# Fitting a minibinder to a PIN domain

The surface covered by this binder was largely helical: a hydrophobic strip bordered by arginines and glutamates, with a stretch of C-terminal loop alongside. It belonged to a PIN domain-containing protein from Coriobacteriia, and the binder was a helical miniprotein of 66 residues.

Target sequence: MAEARMLLDTEVVLDFLFEREPHYRPTRLIMIAGRVGEFDLWMTSTQMMDLAYRLSDGGNPALMPRALERLRGLRTFIRVQGVGDTEIDRLLASNCEDPAAQLLVNAAVDIKADFLVTHNAQACKTNLLTVTDCEGVFDWLRDNREIEYEDVEISE

Starting binder: MSMEEIRRELEGLKRRLIARIGEETYRAAYNMALRLGREQYLTRREIGVYVVEKLRDVEELMKLPG

Predicted starting complex, target first:
Amino acid sequence: MAEARMLLDTEVVLDFLFEREPHYRPTRLIMIAGRVGEFDLWMTSTQMMDLAYRLSDGGNPALMPRALERLRGLRTFIRVQGVGDTEIDRLLASNCEDPAAQLLVNAAVDIKADFLVTHNAQACKTNLLTVTDCEGVFDWLRDNREIEYEDVEISE
Amino acid sequence: MSMEEIRRELEGLKRRLIARIGEETYRAAYNMALRLGREQYLTRREIGVYVVEKLRDVEELMKLPG
């Protein structure tokens, strides 16, 4: 059973896919944890479409086959929350200043995530769950569950 | 293939992975797999194979430059 469930902001996933420093290394560990099964990783359906656009340099048909192959890879271990009538109506009723951020917060609550993982905690500010960056996930687990993956000696 | 040959092959794969992702990252992935393996009663050898396969999957799927 996964240790933690989290919804990933699009920019966090892009840090991994484009190897963008300084965030790449902690983000890579999040993705590895997802692939191993230690973390239950989620995105929304609208974020997956945004990824297709971003990975294809704005929808360039020549780049789309590679973009879709990378999405297929992510889908082997990232779960997707659908965004339909209910999610949109709730978003519109909230009169939020930042619809993209509010949609992420709402989705994270709906899937009962432990974390919403983002570089923009101010836009996603809420008291409903922990909003943090990738390093903050590991700090939280160390501080609140006494889990540190890197400190254990591996015997042969 | 003998057990010794399998062991040698796994050590080679492990070494190449560590060279790419770093020892700290490999150690973290192994400890994640160790926790999950205890729930599923996996042996240390099975955990080692699991880690190498999953890390290789991530490298292949995420870096598809052509």
């Amino acid at each position: 059973m996964a240790e933690a469930r989290m919804l990933l902001d699009t920019e966090v996933v892009l840090d991994f896919l484009f190897e963008r420093e300084p965030h790449y290394r902690p983000t890579r560990l999040i993705m590895i944890a997802g692939r191993v099964g230690e973390f239950d990783l989620w995105m929304t359906s609208t974020q997956m479409m945004d990824l297709a656009y971003r990975l294809s340099d704005g929808g360039n048909p020549a780049l789309m086959p590679r973009a879709l192959e990378r999405l297929r890879g992510l889908r082997t271990f990232i779960r997707v929350q659908g965004v339909g009538d209910t999610e949109i109506d709730r978003l519109l009723a909230s009169n939020c200043e930042d619809p993209a951020a509010q949609l992420l917060v709402n989705a994270a609550v709906d899937i009962k995530a432990d974390f919403l993982v983002t570089h923009n905690a101010q836009a996603c500010k809420t008291n409903l769950l922990t909003v943090t960056d990738c390093e903050g996930v590991f700090d939280w687990l160390r501080d609140n569950r006494e889990i540190e993956y890197e400190d254990v000696e591996i015997s042969e | 293939m003998s057990m010794e040959e399998i062991r040698r092959e796994l050590e080679g794969l492990k070494r190449r992975l560590i060279a790419r992702i770093g020892e700290e990252t490999y150690r973290a992935a192994y400890n994640m797999a160790l926790r999950l393996g205890r729930e599923q009663y996996l042996t240390r050898r099975e955990i080692g194979v699991y880690v190498v396969e999953k890390l290789r999957d991530v490298e292949e799927l995420m870096k598809l430059p052509g």

All structures here were predicted, and every binding outcome was computed from them rather than measured.

At the start, binder helix 2 lay across target L29, A33, V36 and the loop from Y149 to I154, while helix 3 ran past target I32 and R35 toward F16 and F77. Each candidate was made from the template, meaning the best design so far, and compared with it. Mutations always refer to the binder.

## 1. A33->W

A33, on helix 2, only grazed target V36. With tryptophan there, the modelled interface deteriorated sharply, and the starting design remained the template. The binder could no longer be placed reliably, perhaps because so large a ring had no room beside the target helix.

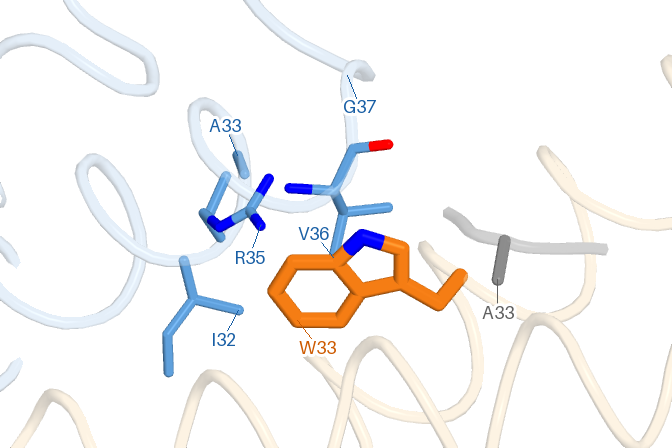
A33->W overlaid on the earlier pose near target I32 and V36, with the old side chain gray, the new one orange and target residues blue. Throughout, dashed lines are the polar contacts of just the one model drawn; the description keeps to bonds found in a majority of the models.

## 2. A28->D + L36->P + K54->R

On helix 2, A28 rested against target L29 and Y149, and L36 against target V36 and G37. K54, on helix 3, lay beside the similarly charged target R35.

This candidate came out far behind in the prediction, with no dependable binding geometry. A buried carboxylate or a helix-breaking proline could each have been responsible, but their effects were not separated.

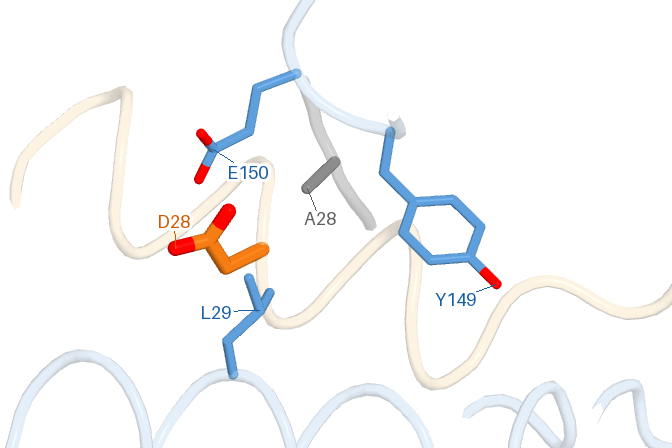
A28->D overlaid on the earlier pose, with target L29, Y149 and E150.

## 3. L55->R

L55, on helix 3, made a hydrophobic contact with target I32. Arginine was predicted to weaken binding greatly and was discarded. No convincing complex emerged, probably because a charged group had been pushed against a nonpolar surface that could not compensate for its lost water.

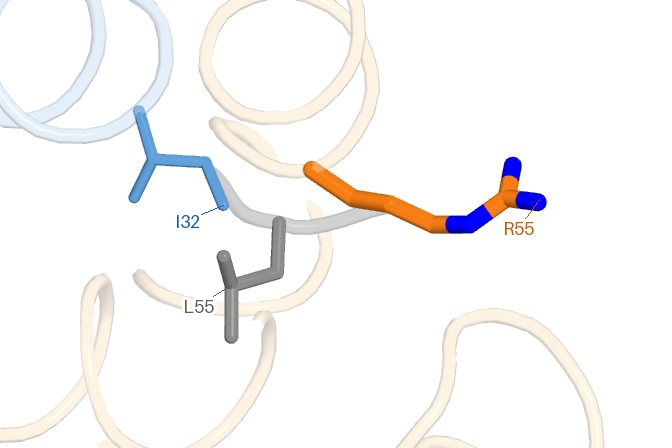
L55->R overlaid on the earlier pose, with target I32.

## 4. R27->H + M32->K + K54->Y

R27 touched target I154, and M32, further along helix 2, nestled among target L29, A33, E38 and Y149. K54 lay against target R35.

The calculation strongly disfavored the combination and left the binder's placement uncertain. Lysine in the methionine's largely nonpolar site was a plausible cause, though this candidate alone could not establish that.

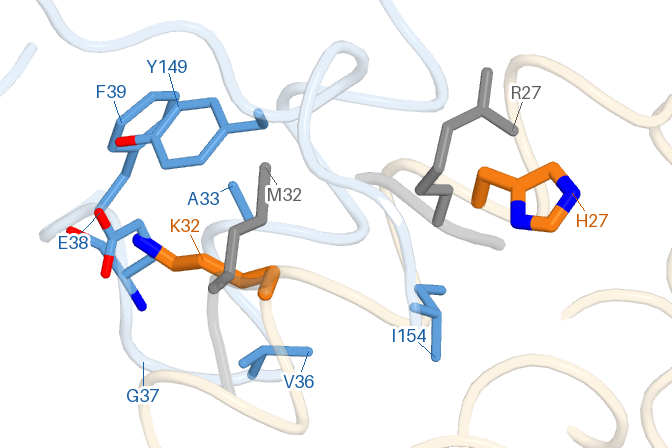
M32->K and R27->H overlaid on the earlier pose, with target A33, E38, Y149 and I154.

## 5. N31->L

N31, on helix 2, hydrogen-bonded to the backbone of target Y149 and leaned on target Y149 and V152. Leucine left predicted binding essentially unchanged and was not carried forward. It kept the packing without the hydrogen bond, suggesting that the bond was dispensable or was offset by new contacts along helix 3.

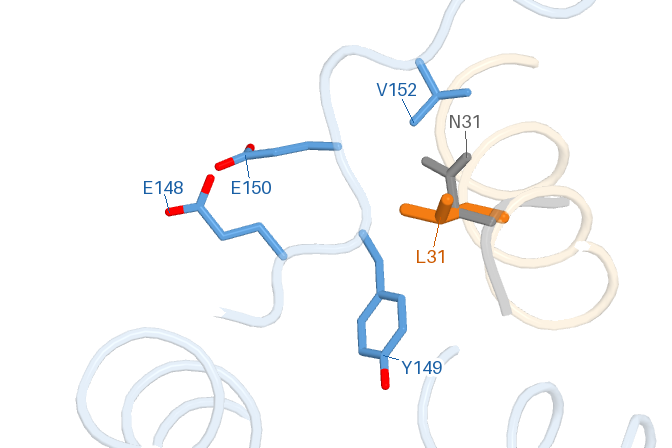
N31->L with target Y149, E150 and V152.

## 6. M32->K

Here the methionine lying among target L29, A33, E38 and Y149 was replaced on its own. The result was a far poorer predicted binder, with no trustworthy docked arrangement.

This mutation was therefore enough to produce a loss like that of candidate 4. Lysine resembles methionine in length and flexibility, so burying its charge was the likely problem, even with target E38 nearby.

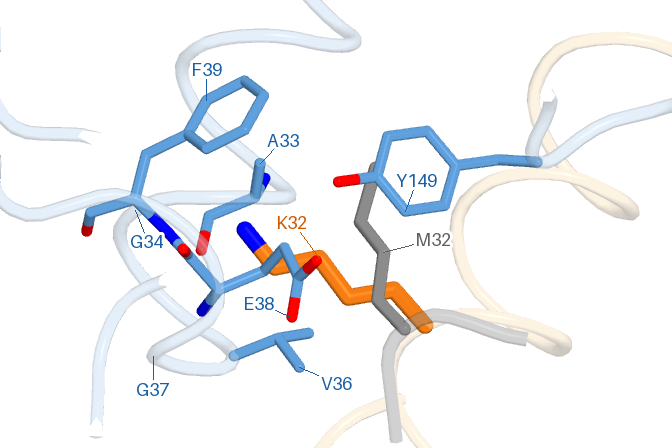
M32->K overlaid on the earlier pose, with target A33, V36, E38 and Y149.

## 7. E39->K

E39, late in helix 2, formed a hydrogen bond with the backbone of target M1. Reversing its charge made no real difference to the calculation, and the template stayed. The lysine merely brushed target M1 and E3, so this edge of the interface appeared to contribute little.

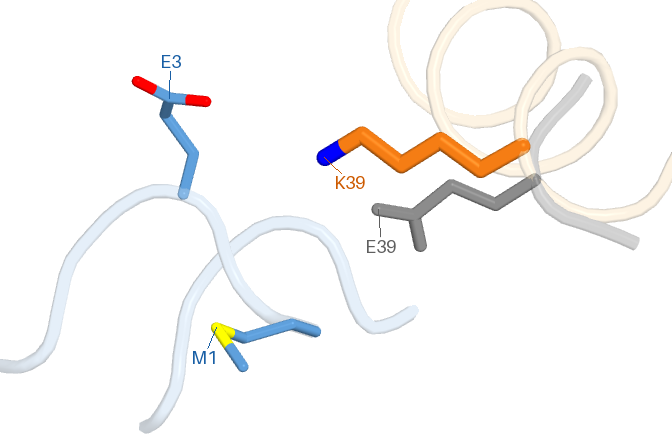
E39->K with target M1 and E3.

## 8. T25->I + K54->L + D57->N

T25, early in helix 2, skimmed target R28, L29 and I32. On helix 3, K54 sat close to the positive charge of target R35, while D57 formed a salt bridge with that arginine.

The modelled interface improved greatly, and this candidate became the template. I25 now pressed against target R25 and L29, L54 met target V36, and N57 hydrogen-bonded to target R35. The binder also shifted, bringing its M32 onto target V36 and costing its Y50 a hydrogen bond there. Better hydrophobic packing and relief of charge repulsion were both plausible reasons, but neither was isolated.

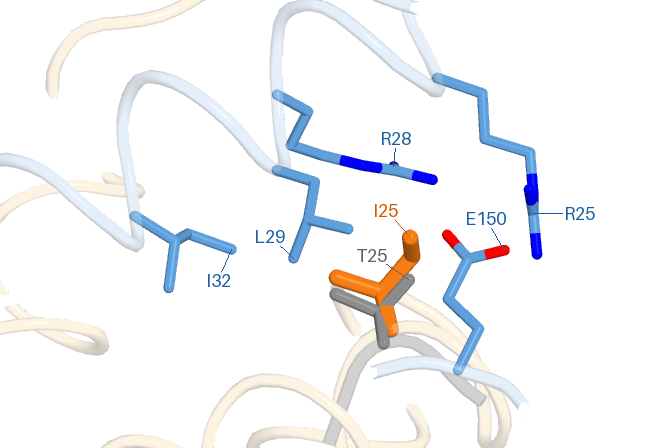
T25->I with target R25, R28, L29 and I32.

## 9. I25->N + Y30->L + R38->L

These positions all lay on helix 2. I25 contacted target R25 and L29, Y30 rested on target I154, and R38 hydrogen-bonded to target S155 and the backbone of E156.

Together the mutations were predicted to weaken binding severely. L30 still reached target I154, but N25 made only glancing contacts and L38 had no consistent partner. Looser packing at position 25 and a poorer hold on the target's tail may both have contributed.

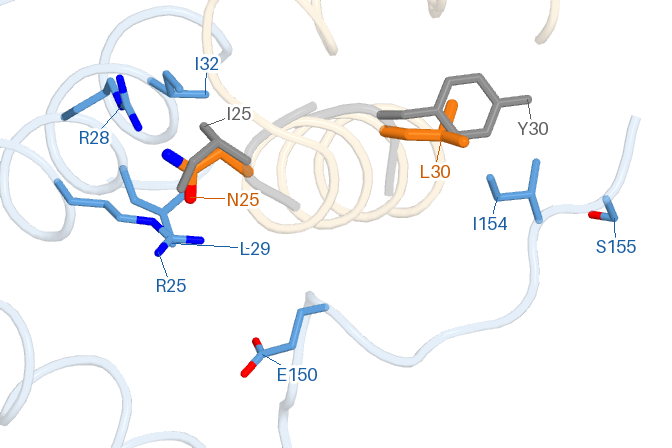
I25->N and Y30->L with target R25, L29, I154 and S155.

## 10. N57->D

N57, hydrogen-bonded to target R35, was returned to its original aspartate. The candidate finished level in the prediction, so the template kept asparagine. Aspartate restored the salt bridge to target R35, and either interaction seemed adequate. By inference, the gain in candidate 8 came mainly from position 25, position 54 or both.

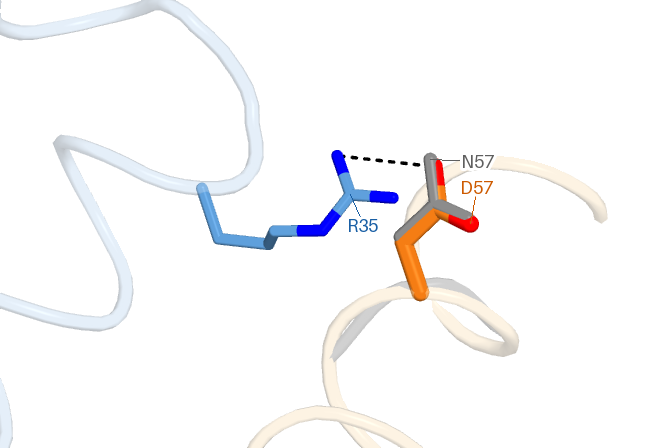
N57->D with target R35.

## 11. G66->N

G66, the binder's C-terminal residue, shared a backbone hydrogen bond with target L17. Asparagine was neither favored nor disfavored, and glycine stayed. The new residue preserved that bond, touched target F18 and hydrogen-bonded to target R70. These added contacts brought no evident benefit, possibly because a chain end is costly to hold still.

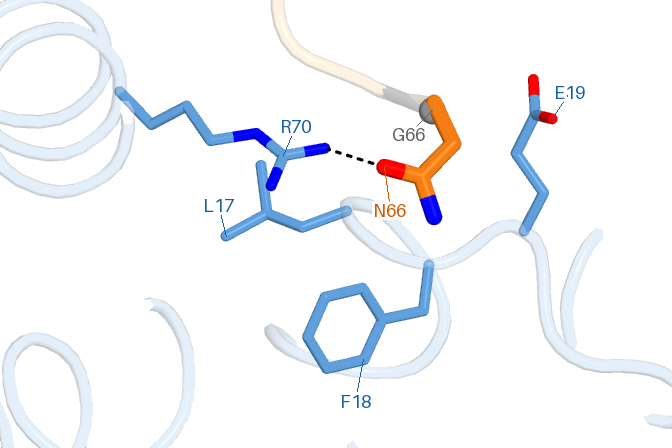
G66->N with target L17, F18 and R70.

## 12. L34->F

L34, on helix 2, had only marginal contact with target S155 and E156. Phenylalanine gave a comparable predicted binder and was not kept. The ring found no lasting partner on the target, consistent with a position outside the main interface.

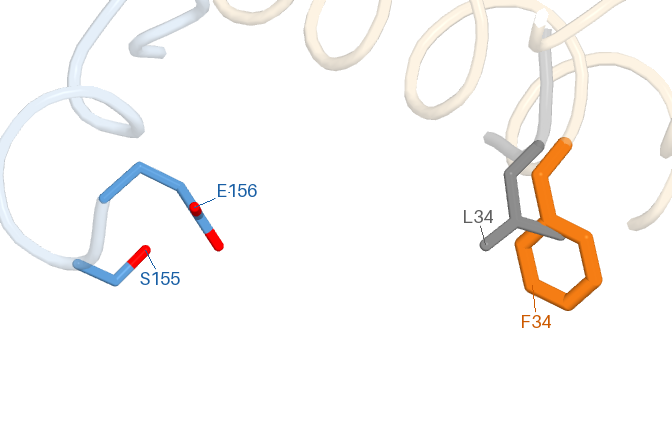
L34->F with target S155 and E156.

## 13. I21->E + E24->W + P65->L

I21, on helix 1, lay against target R28, and E24, on helix 2, formed a salt bridge with target R25. P65, in the binder's tail, touched target F16, L17 and E19.

This candidate came out behind in the prediction. E21 paired with target R28, W24 spread over target R25, L29 and E150, and L65 contacted target F16, E19 and R66. However, binder I25 left target R25 and L29 for R28, and binder R20 lost its salt bridge to target E19. The new contacts may have displaced more useful ones.

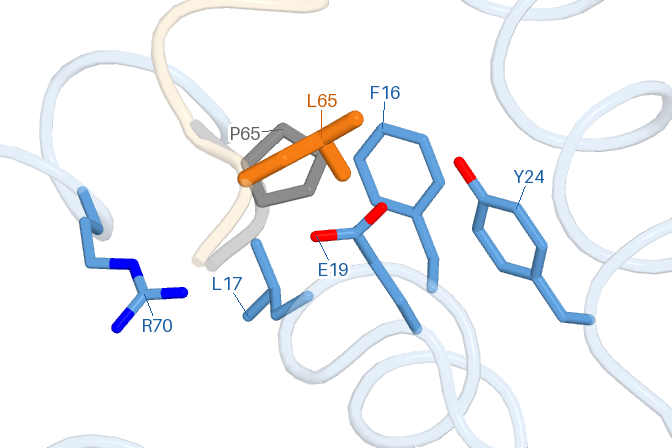
P65->L with target F16, L17 and E19.

## 14. I21->W + R27->F + N31->K

In the template, I21 touched target R28, while R27 and N31 both met target I154. N31 also hydrogen-bonded to the backbone of target V152.

The modelled interface held about steady, leaving the template in place. W21 reached target F16, R28 and I32, F27 stayed on target I154, and K31 lay along target Y149 and V152. Binder A28 and M32 both lost touch with target L29, so gains and losses may have cancelled.

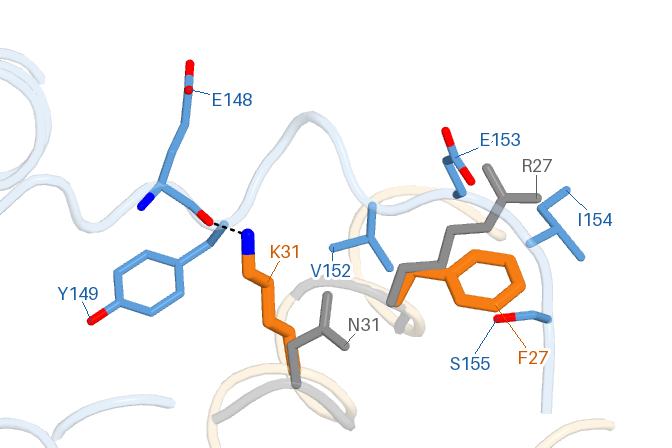
N31->K and R27->F with target Y149, V152 and I154.

## 15. I25->Q

I25 sat against target R25 and L29, with a side chain unable to form hydrogen bonds. Glutamine was predicted to strengthen binding, and this candidate became the template.

Q25 kept that packing and added hydrogen bonds to target R28 and the backbone of target R25. Nearby, binder I21 gained contact with target I32. Glutamine probably suited the site because its methylene groups could pack as isoleucine had while its amide reached polar partners, a combination harder for the shorter threonine and asparagine.

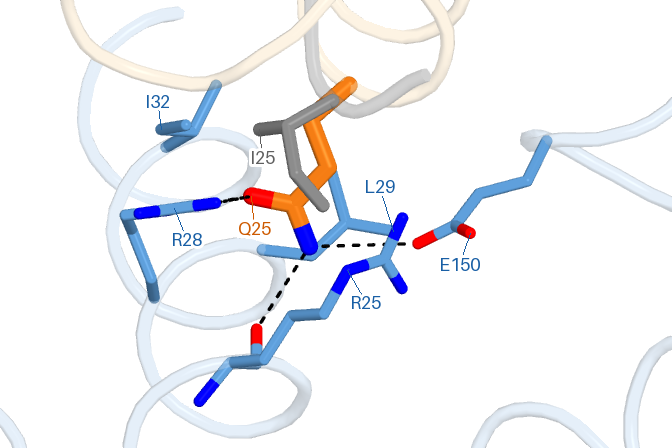
I25->Q with target R25, R28 and L29.

## 16. M62->D

M62, late in helix 3, lay against target F16 and R28. With aspartate, the modelled interface deteriorated badly. The new side chain made no persistent target contact, and the salt bridge from binder R20 to target E19 disappeared. Aspartate was probably too short and polar to cover the phenylalanine, and the nearby arginine did not rescue it.

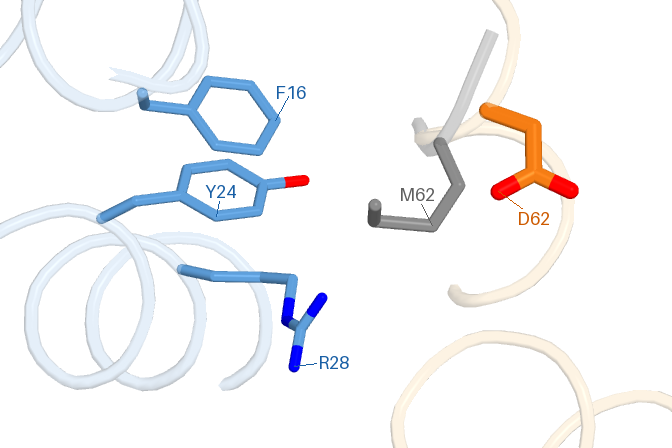
M62->D with target F16, Y24 and R28.

## 17. P65->Y

P65 rested on target F16, L17 and E19. The calculation disfavored tyrosine, so proline stayed. The ring contacted target F16, L17, R70, G73 and L74, with hydrogen bonds to the backbone of target R70 and L74. Yet binder M62 lost target F16, and binder L61 lost target M31, suggesting that the bulky residue fitted at the expense of helix 3.

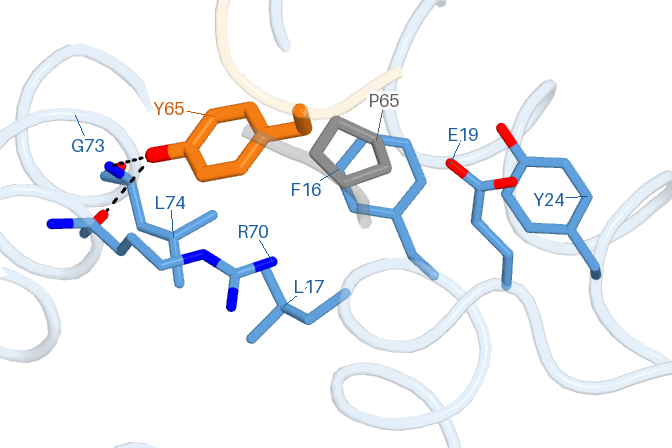
P65->Y with target F16, L17, R70, G73 and L74.

## The resulting design and the target's preferences

The best design overall was candidate 15, a far better predicted binder than the start. It carried T25->Q + K54->L + D57->N.

Final binder: MSMEEIRRELEGLKRRLIARIGEEQYRAAYNMALRLGREQYLTRREIGVYVVELLRNVEELMKLPG

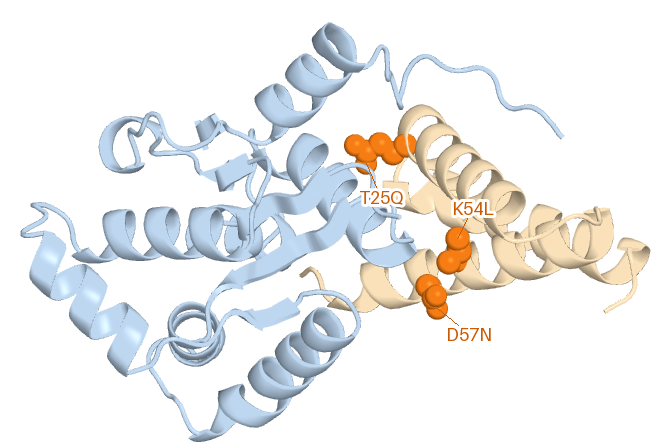
The whole final complex, with the target pale blue, the binder pale orange and side chains that differ from the start as orange spheres.

The predictions favored nonpolar side chains over the target's hydrophobic strip. Binder M32, among target A33, V36 and Y149, and binder M62, against target F16, appeared to anchor the interface, with L61 also covering target F16, M31 and F77. A single charged replacement at binder position 32, 55 or 62 brought a large predicted loss.

Near the target's arginines, the calculation preferred glutamine at binder position 25, where it could both pack and hydrogen-bond. Leucine at 54 removed a positive charge beside target R35, although it was never tested alone, and position 57 accepted either asparagine or aspartate. The single mutations at binder positions 31, 34, 39 and 66 mattered little.

The predictions also favored keeping binder A33 and P65 compact. Large aromatics at those positions were best avoided, as were buried charges and new contacts that came at the cost of existing packing.